Side-chain substitutions in a minibinder against a bacterial CENP-V/GFA domain-containing protein

The target, a bacterial CENP-V/GFA domain-containing protein or one domain of it, had the sequence MSHSYDGGCDHIHTRAEHDPIDNHTCHCSVCKRVTGQDTTHVVFFKHGDVAVDHPEKLNRQPFNDQNPNGPLELCTCADCGTPIMLDDKQSRIRAVVPNLMGFGSSIPDASYHAFYDPATGEPKPNDGRPVHEGLRPDFVWPEPS

The starting design, a 78-residue minibinder, had the sequence GSNFSSEELERMIRAVRAQIEELMDLQFEVVPELARLLGGSAPSPEDQQRVNRILQRLLRRNRERLRELQEELARANQ

Modelled complex:
């Protein structure tokens, strides 16, 4: 029995048909710059598990504005500008930021801290969850869909 | 102490930060590139973990360099 999750905006409905494959609090500099927040809740789904009902309404831009050849695209609604998903150019994952992409509280809390950089002077998280300087060590990339 | 001006140190810090961001993106690119080179299949979990450990060591080295430059800049601004 699998869960499903719904997000999006008034113009584009996003649906994930299965549970996430990774669920972390991101401490990386790109997320901090893009969101303006100290940390960002980022959730990975297998690429084929996430669909949008109006893909023709998506604008796409590099997620890392300082690396246009980077792996992720930020997809936004062309009508209202709401962020919809992060789409992997190699079709392995689709990622969401639940509070910014309309998923509400349906997605479980993050299970670990990713991309913590001790050189920033940011205090190490002390909430009992694992802390890694990248993705969790046992993360395995799914096959492209 | 430092042989570099504050302006030079600030440029070096920006360069190292950019390198750290590239290394973070490469975690996404190196694993898929290896899978592509091996015939389109994802590498084994063990190989993926080995590649990730190498990339994490490179990230740590660059983060240590960043910290050293930031400390040097702080001394230069005294």
């Amino acid at each position: 029995m699998s869960h499903s999750y719904d997000g999006g905006c008034d113009h584009i409905h996003t649906r994930a048909e299965h549970d996430p494959i990774d669920n972390h609090t991101c401490h990386c500099s790109v997320c901090k710059r893009v969101t303006g927040q100290d940390t960002t809740h980022v959730v990975f789904f297998k690429h084929g598990d996430v669909a949008v009902d109006h893909p023709e309404k998506l604008n796409r831009q590099p997620f890392n504005d300082q690396n246009p050849n980077g792996p992720l695209e930020l997809c936004t609604c062309a009508d209202c500008g709401t962020p919809i998903m992060l789409d992997d150019k190699q079709s392995r994952i689709r990622a969401v930021v639940p509070n910014l992409m309309g998923f509400g509280s349906s997605i479980p809390d993050a299970s670990y801290h990713a991309f913590y950089d001790p050189a920033t002077g940011e205090p190490k998280p002390n909430d009992g969850r694992p802390v890694h300087e990248g993705l969790r060590p046992d993360f395995v990339w799914p096959e492209p869909s | 102490g430092s042989n570099f001006s504050s302006e030079e140190l600030e440029r070096m810090i920006r360069a190292v930060r950019a390198q750290i961001e590239e290394l973070m993106d490469l975690q996404f690119e190196v694993v898929p590139e290896l899978a592509r080179l091996l015939g389109g299949s994802a590498p084994s979990p063990e190989d993926q973990q080995r590649v990730n450990r190498i990339l994490q060591r490179l990230l740590r080295r660059n983060r240590e360099r960043l910290r050293e430059l930031q400390e040097e800049l702080a001394r230069a601004n005294q």

The site consisted mostly of loops. The binder's first helix ran from target S29, V30 and R33 past F115 to a hydrophobic patch formed by F44, P71, L72 and W141. Its second helix lay along target D117 and the stretch from E133 to W141. All structures and effects on binding were inferred from a predictive model, and none was measured. Each variant was compared with the parent sequence, meaning the best design up to that point.

The first variant changed Q to S at position 27, P to R at 45 and R to F at 60. Binder Q27 had rested on target F115, P45 had rested on V140, and R60 had formed a salt bridge with E133. The variant was predicted to be a comparable hit to the parent sequence, which was kept. R45 still met target V140, but S27 only grazed F115 and the salt bridge was gone, suggesting that these two contacts were dispensable or that their loss was offset.

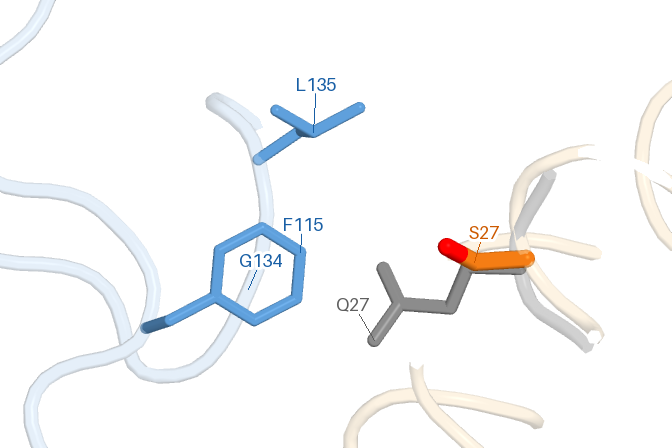
Q to S at position 27 beside target F115, G134 and L135, with the old side chain in gray, the new one in orange and target residues in blue. Throughout, dashed lines are the polar contacts of just the one model drawn; the text goes by what most predictions agree on, which may be fewer bonds.

The next substitution was V to P at position 31, where the valine had lain against target W141. According to the prediction, it made the binder worse at holding the target, and it was discarded. No reliable bound structure emerged. Proline lacks a backbone amide hydrogen and, directly before binder P32, may have distorted the first helix.

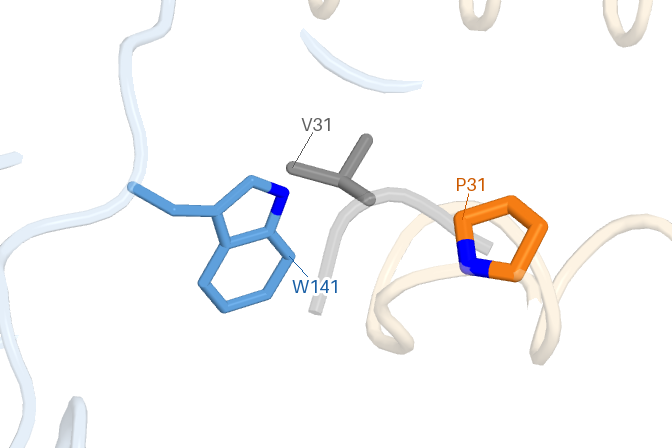
V to P at position 31 near target W141, with the variant laid onto the earlier design's pose.

Three side chains were then shortened: E to D at position 21, Q to N at 27 and E to D at 29. Binder E21 had hydrogen-bonded to target S29, touched V30 and paired with R33, while the other two had contacted target F115 and P71, respectively. Modeling suggested that the binder lost affinity, so the parent sequence stood. Its placement became uncertain. Reduced reach or poorer helix formation could have been responsible, but no single substitution could be blamed.

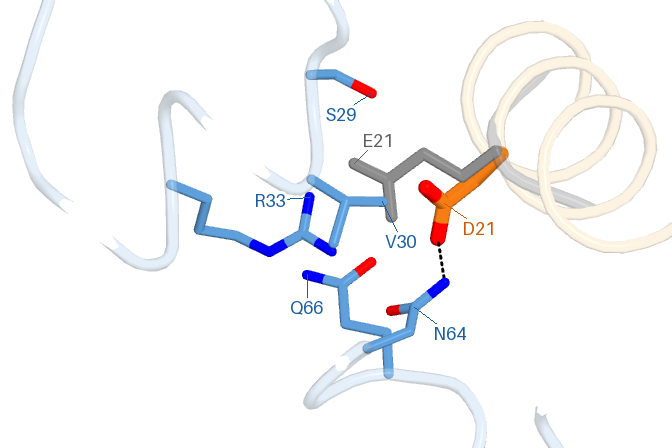
E to D at position 21, with target S29, V30, R33, N64 and Q66.

R to E at position 67 reversed the charge of a residue that had only brushed target A119. The predicted effect on binding was neutral, and the arginine was retained. The glutamate stayed equally marginal, although binder E21 gained a hydrogen bond to target N64. Charge appeared to matter little at this edge of the site.

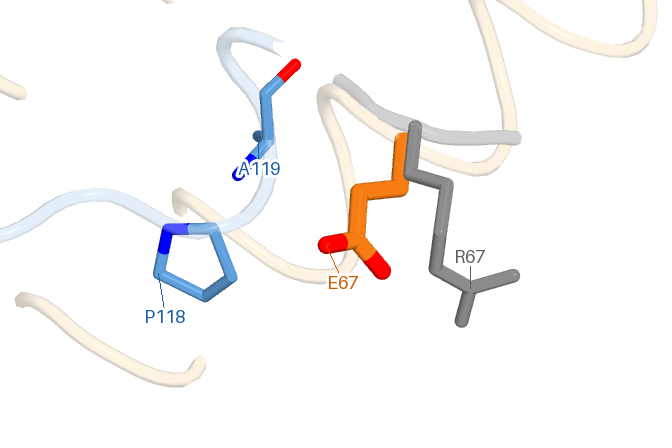
R to E at position 67, with target P118 and A119.

Another variant combined Q to D at position 27, P to A at 45 and Q to N at 56. The first two residues had contacted target F115 and V140, while binder Q56 had scarcely reached G134 and L135. This binder was predicted to be a much stronger hit and became the parent sequence. D27 and A45 kept the earlier contacts, whereas N56 lay against target E133 and hydrogen-bonded to the backbone of G134 and L135. Binder N52 also gained hydrogen bonds to the backbone of target P137 and F139. The shorter amide may have let the second helix settle against the loop, though the three substitutions were not separated.

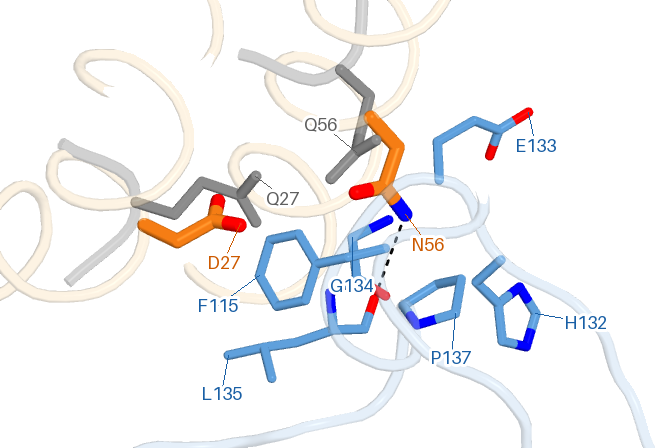
Q to N at position 56 and Q to D at position 27, with target F115, H132 to L135 and P137.

The following variant carried E to D at position 21, D to I at 27 and L to R at 59. Binder E21 had engaged target S29, V30, R33 and N64, D27 had touched F115, and L59 had sat against F115 and E133. The prediction made this binder far worse at holding the target, and it was set aside. I27 still met target F115, but D21 lost V30 and N64, and R59 traded its packing for a hydrogen bond to the backbone of E133. The losses at positions 21 and 59 were the likelier causes.

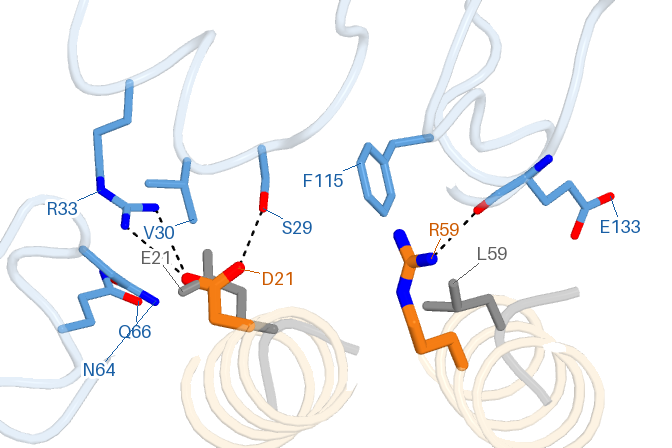
E to D at position 21 and L to R at position 59, with target S29, V30, R33, N64, Q66, F115 and E133.

F to L at position 28 was tested with N to S at 56 and L to M at 66. Binder F28 had nestled among target F44, P71, L72 and W141, N56 had bonded to the loop backbone, and L66 had touched A119. Modeling indicated a large loss of affinity, and the parent sequence was kept. The complex could not be modeled with confidence. Leucine may have underfilled the hydrophobic patch, and serine may have been too short to reach the loop.

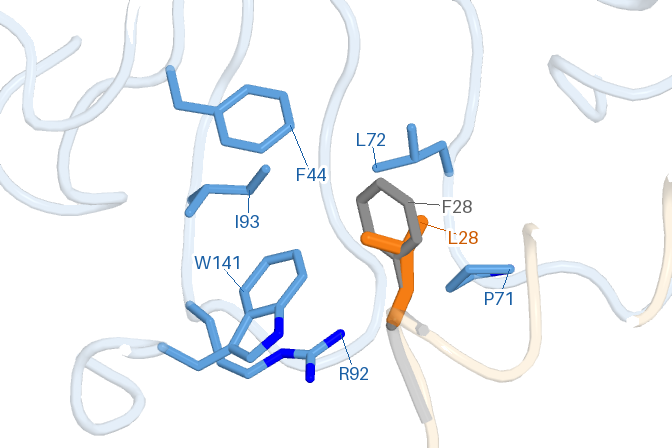
F to L at position 28, with target F44, P71, L72, R92, I93 and W141.

Next came E to I at position 21, Q to I at 49 and N to I at 56. All three original residues had formed hydrogen bonds, binder E21 with target S29 and N64, Q49 with the backbone of D138, and N56 with that of G134 and L135. The computed effect on binding was strongly negative, and none was adopted. There was no dependable structure to inspect, but an isoleucine side chain cannot hydrogen-bond and would probably have left these polar groups unsatisfied.

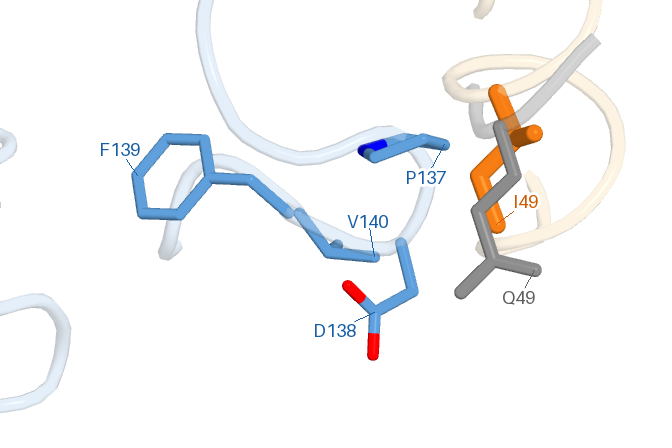
Q to I at position 49, with target P137, D138, F139 and V140.

A further variant introduced D to F at position 27, A to G at 45 and Q to F at 48. Binder D27 and A45 had rested on target F115 and V140, and Q48 had bonded to the backbone of W141. It was predicted to be a much weaker hit and was dropped. With no credible binding arrangement, the cause remained open among crowding by the rings, loss of the hydrogen bond and a helix loosened by glycine.

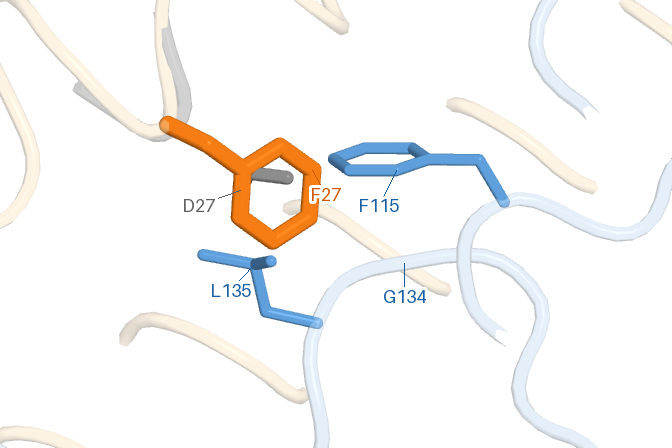
D to F at position 27, with target F115, G134 and L135.

D to I at position 27 was then paired with E to S at 29 and N to Q at 52. Binder D27 had contacted target F115, E29 had skimmed the loop around P71, and N52 had bonded to the backbone of P137 and F139. According to the model, the binder became better at holding the target, and all three were carried forward. I27 reached both target F115 and L135, Q52 hydrogen-bonded to the backbone of L135, and binder S29 made no lasting contact. Isoleucine plausibly suited its nonpolar neighbors better than aspartate, although its contribution was not isolated.

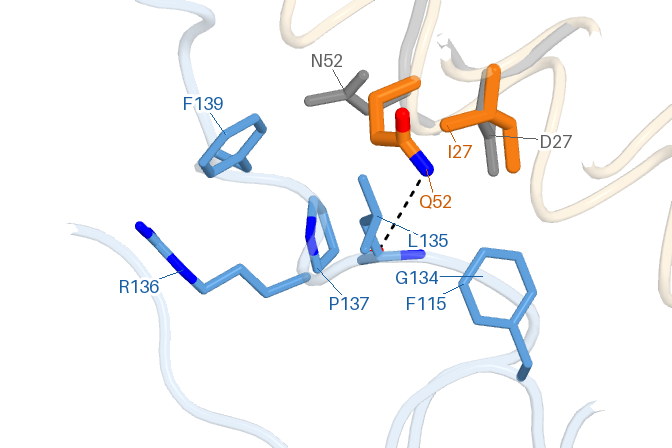
N to Q at position 52 and D to I at position 27, with target F115, G134 to P137 and F139.

The next variant changed M to I at position 24, A to Y at 42 and N to Q at 56. Binder M24 had lain against target C28 and F115, A42 had been at the fringe of E143, and N56 had bonded to both G134 and L135. Modeling suggested that affinity fell, and the parent sequence remained. Y42, in a binder loop, made new contacts with target W141 to P144, but I24 lost C28 and Q56 lost the hydrogen bond to G134. The peripheral gains apparently did not repay a poorer central fit.

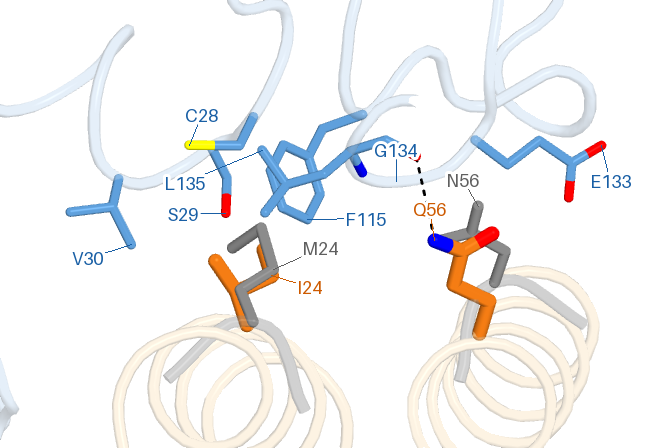
N to Q at position 56 and M to I at position 24, with target C28, S29, V30, F115 and E133 to L135.

F to M at position 28 replaced only the ring that had sat among target F44, P71, L72 and W141. Its predicted effect on binding was strongly negative, so phenylalanine was retained. Methionine touched the same residues, and the contacts alone did not account for so large a loss. A flat, rigid ring probably filled the patch better than a flexible chain, consistent with the earlier variant containing leucine.

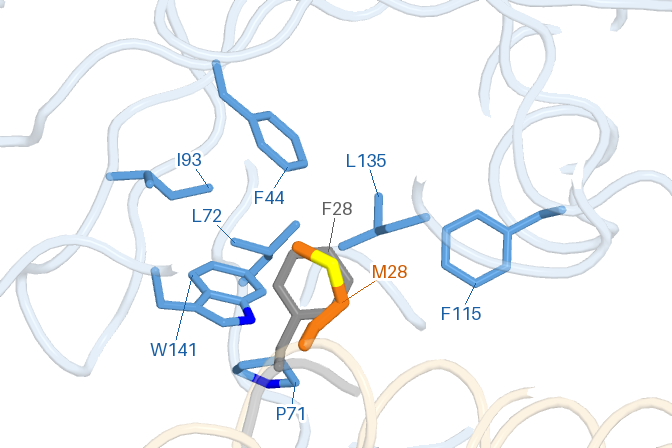
F to M at position 28, with target F44, P71, L72, I93, F115, L135 and W141.

Q to H at position 70 altered a residue that had made only glancing contact with target A119. The resulting binder was predicted to be a far weaker hit and was not pursued. H70 had no persistent partner, and binder R63 lost its contact with target F115. These small changes did not explain the outcome.

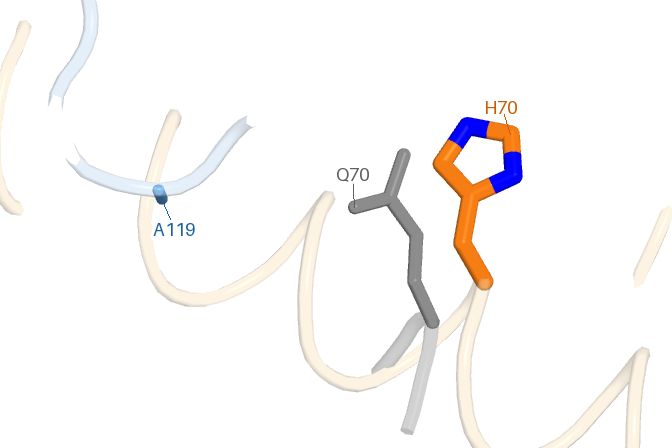
Q to H at position 70, with target A119.

R to Y at position 63 removed an arginine that had touched target F115, formed a salt bridge with D117 and bonded to the backbone of Y116 and E133. The prediction made the binder better at holding the target, and this variant became the parent sequence. Y63 lay against target Y116, D117, P118 and E133 and kept a hydrogen bond to the E133 backbone. Broad packing by the ring seemed to be worth more than an exposed salt bridge.

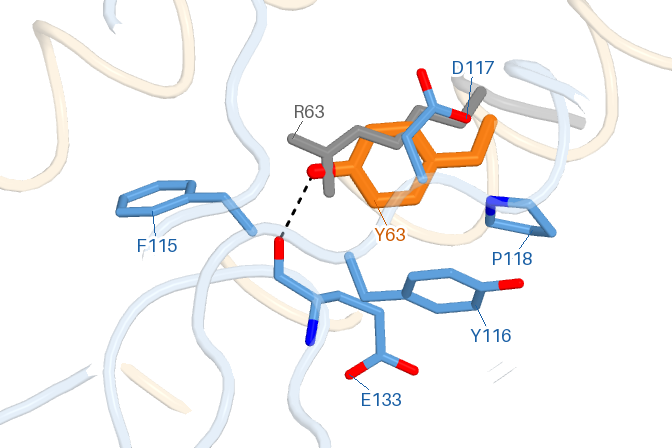
R to Y at position 63, with target F115, Y116, D117, P118 and E133.

E to D at position 21 was then tested alone, at the glutamate that had engaged target S29, V30, R33 and N64. Modeling suggested that the binder lost affinity, and E21 was kept. The aspartate retained only a faint contact with target S29. Since the charge was unchanged, the loss probably reflected its shorter reach.

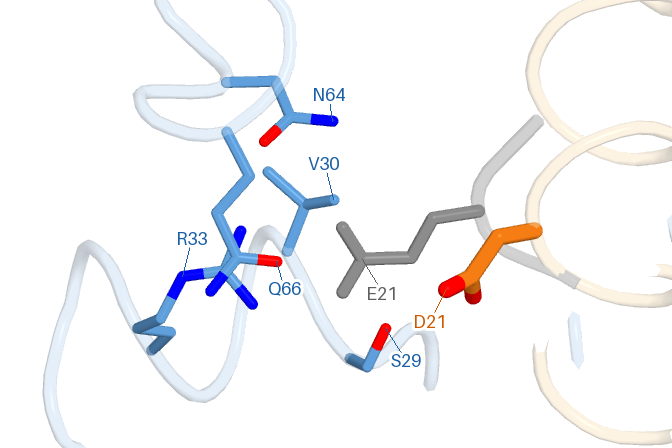
E to D at position 21 among target S29, V30, R33, N64 and Q66.

L to R at position 59 was also tested alone, replacing the leucine that had sat against target F115 and E133. The computed effect on binding was strongly negative, and the substitution was rejected. R59 again bonded to the backbone of target E133 but gave up the packing, and binder I27 lost contact with target L135. A long, charged side chain evidently suited this spot poorly, which may also explain much of the earlier loss with R59.

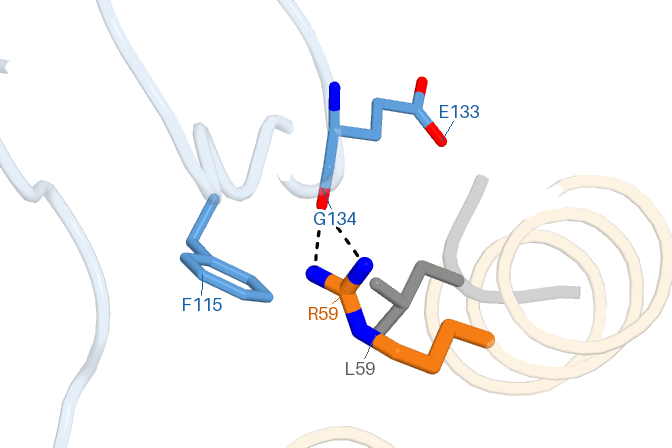
L to R at position 59, with target F115, E133 and G134.

The best design overall was the variant that introduced Y63, and it was predicted to bind far better than the starting design. It carried Q to I at position 27, E to S at 29, P to A at 45, N to Q at 52, Q to N at 56 and R to Y at 63, giving the sequence GSNFSSEELERMIRAVRAQIEELMDLIFSVVPELARLLGGSAPSAEDQQRVQRILNRLLRRNYERLRELQEELARANQ

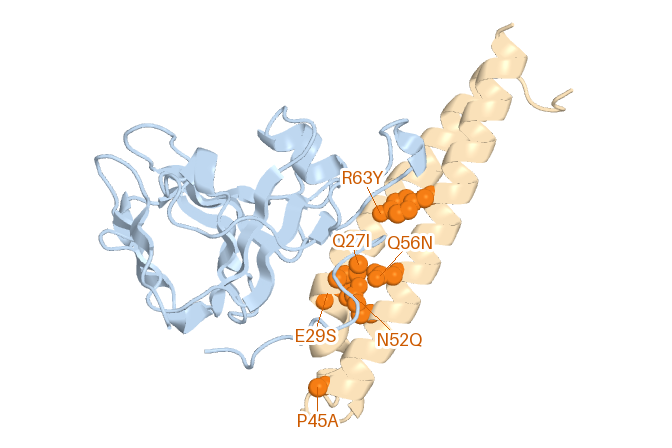
The final complex, with the target in pale blue, the binder in pale orange and side chains differing from the start as orange spheres.

Taken together, the predictions favored phenylalanine at binder position 28 for the target patch of F44, P71, L72 and W141, leucine at 59 against F115, tyrosine at 63 along Y116 to P118, and glutamate at 21 to reach S29, R33 and N64. With less certainty, because they were changed only in combination, they favored nonpolar M24 and I27 near target F115 and amides at binder positions 48, 49, 52 and 56 along the target loop from G134 to W141, particularly asparagine at 56. They weighed against losing the ring at 28, shortening the acid at 21, and placing arginine at 59, proline at 31 or, for unclear reasons, histidine at 70.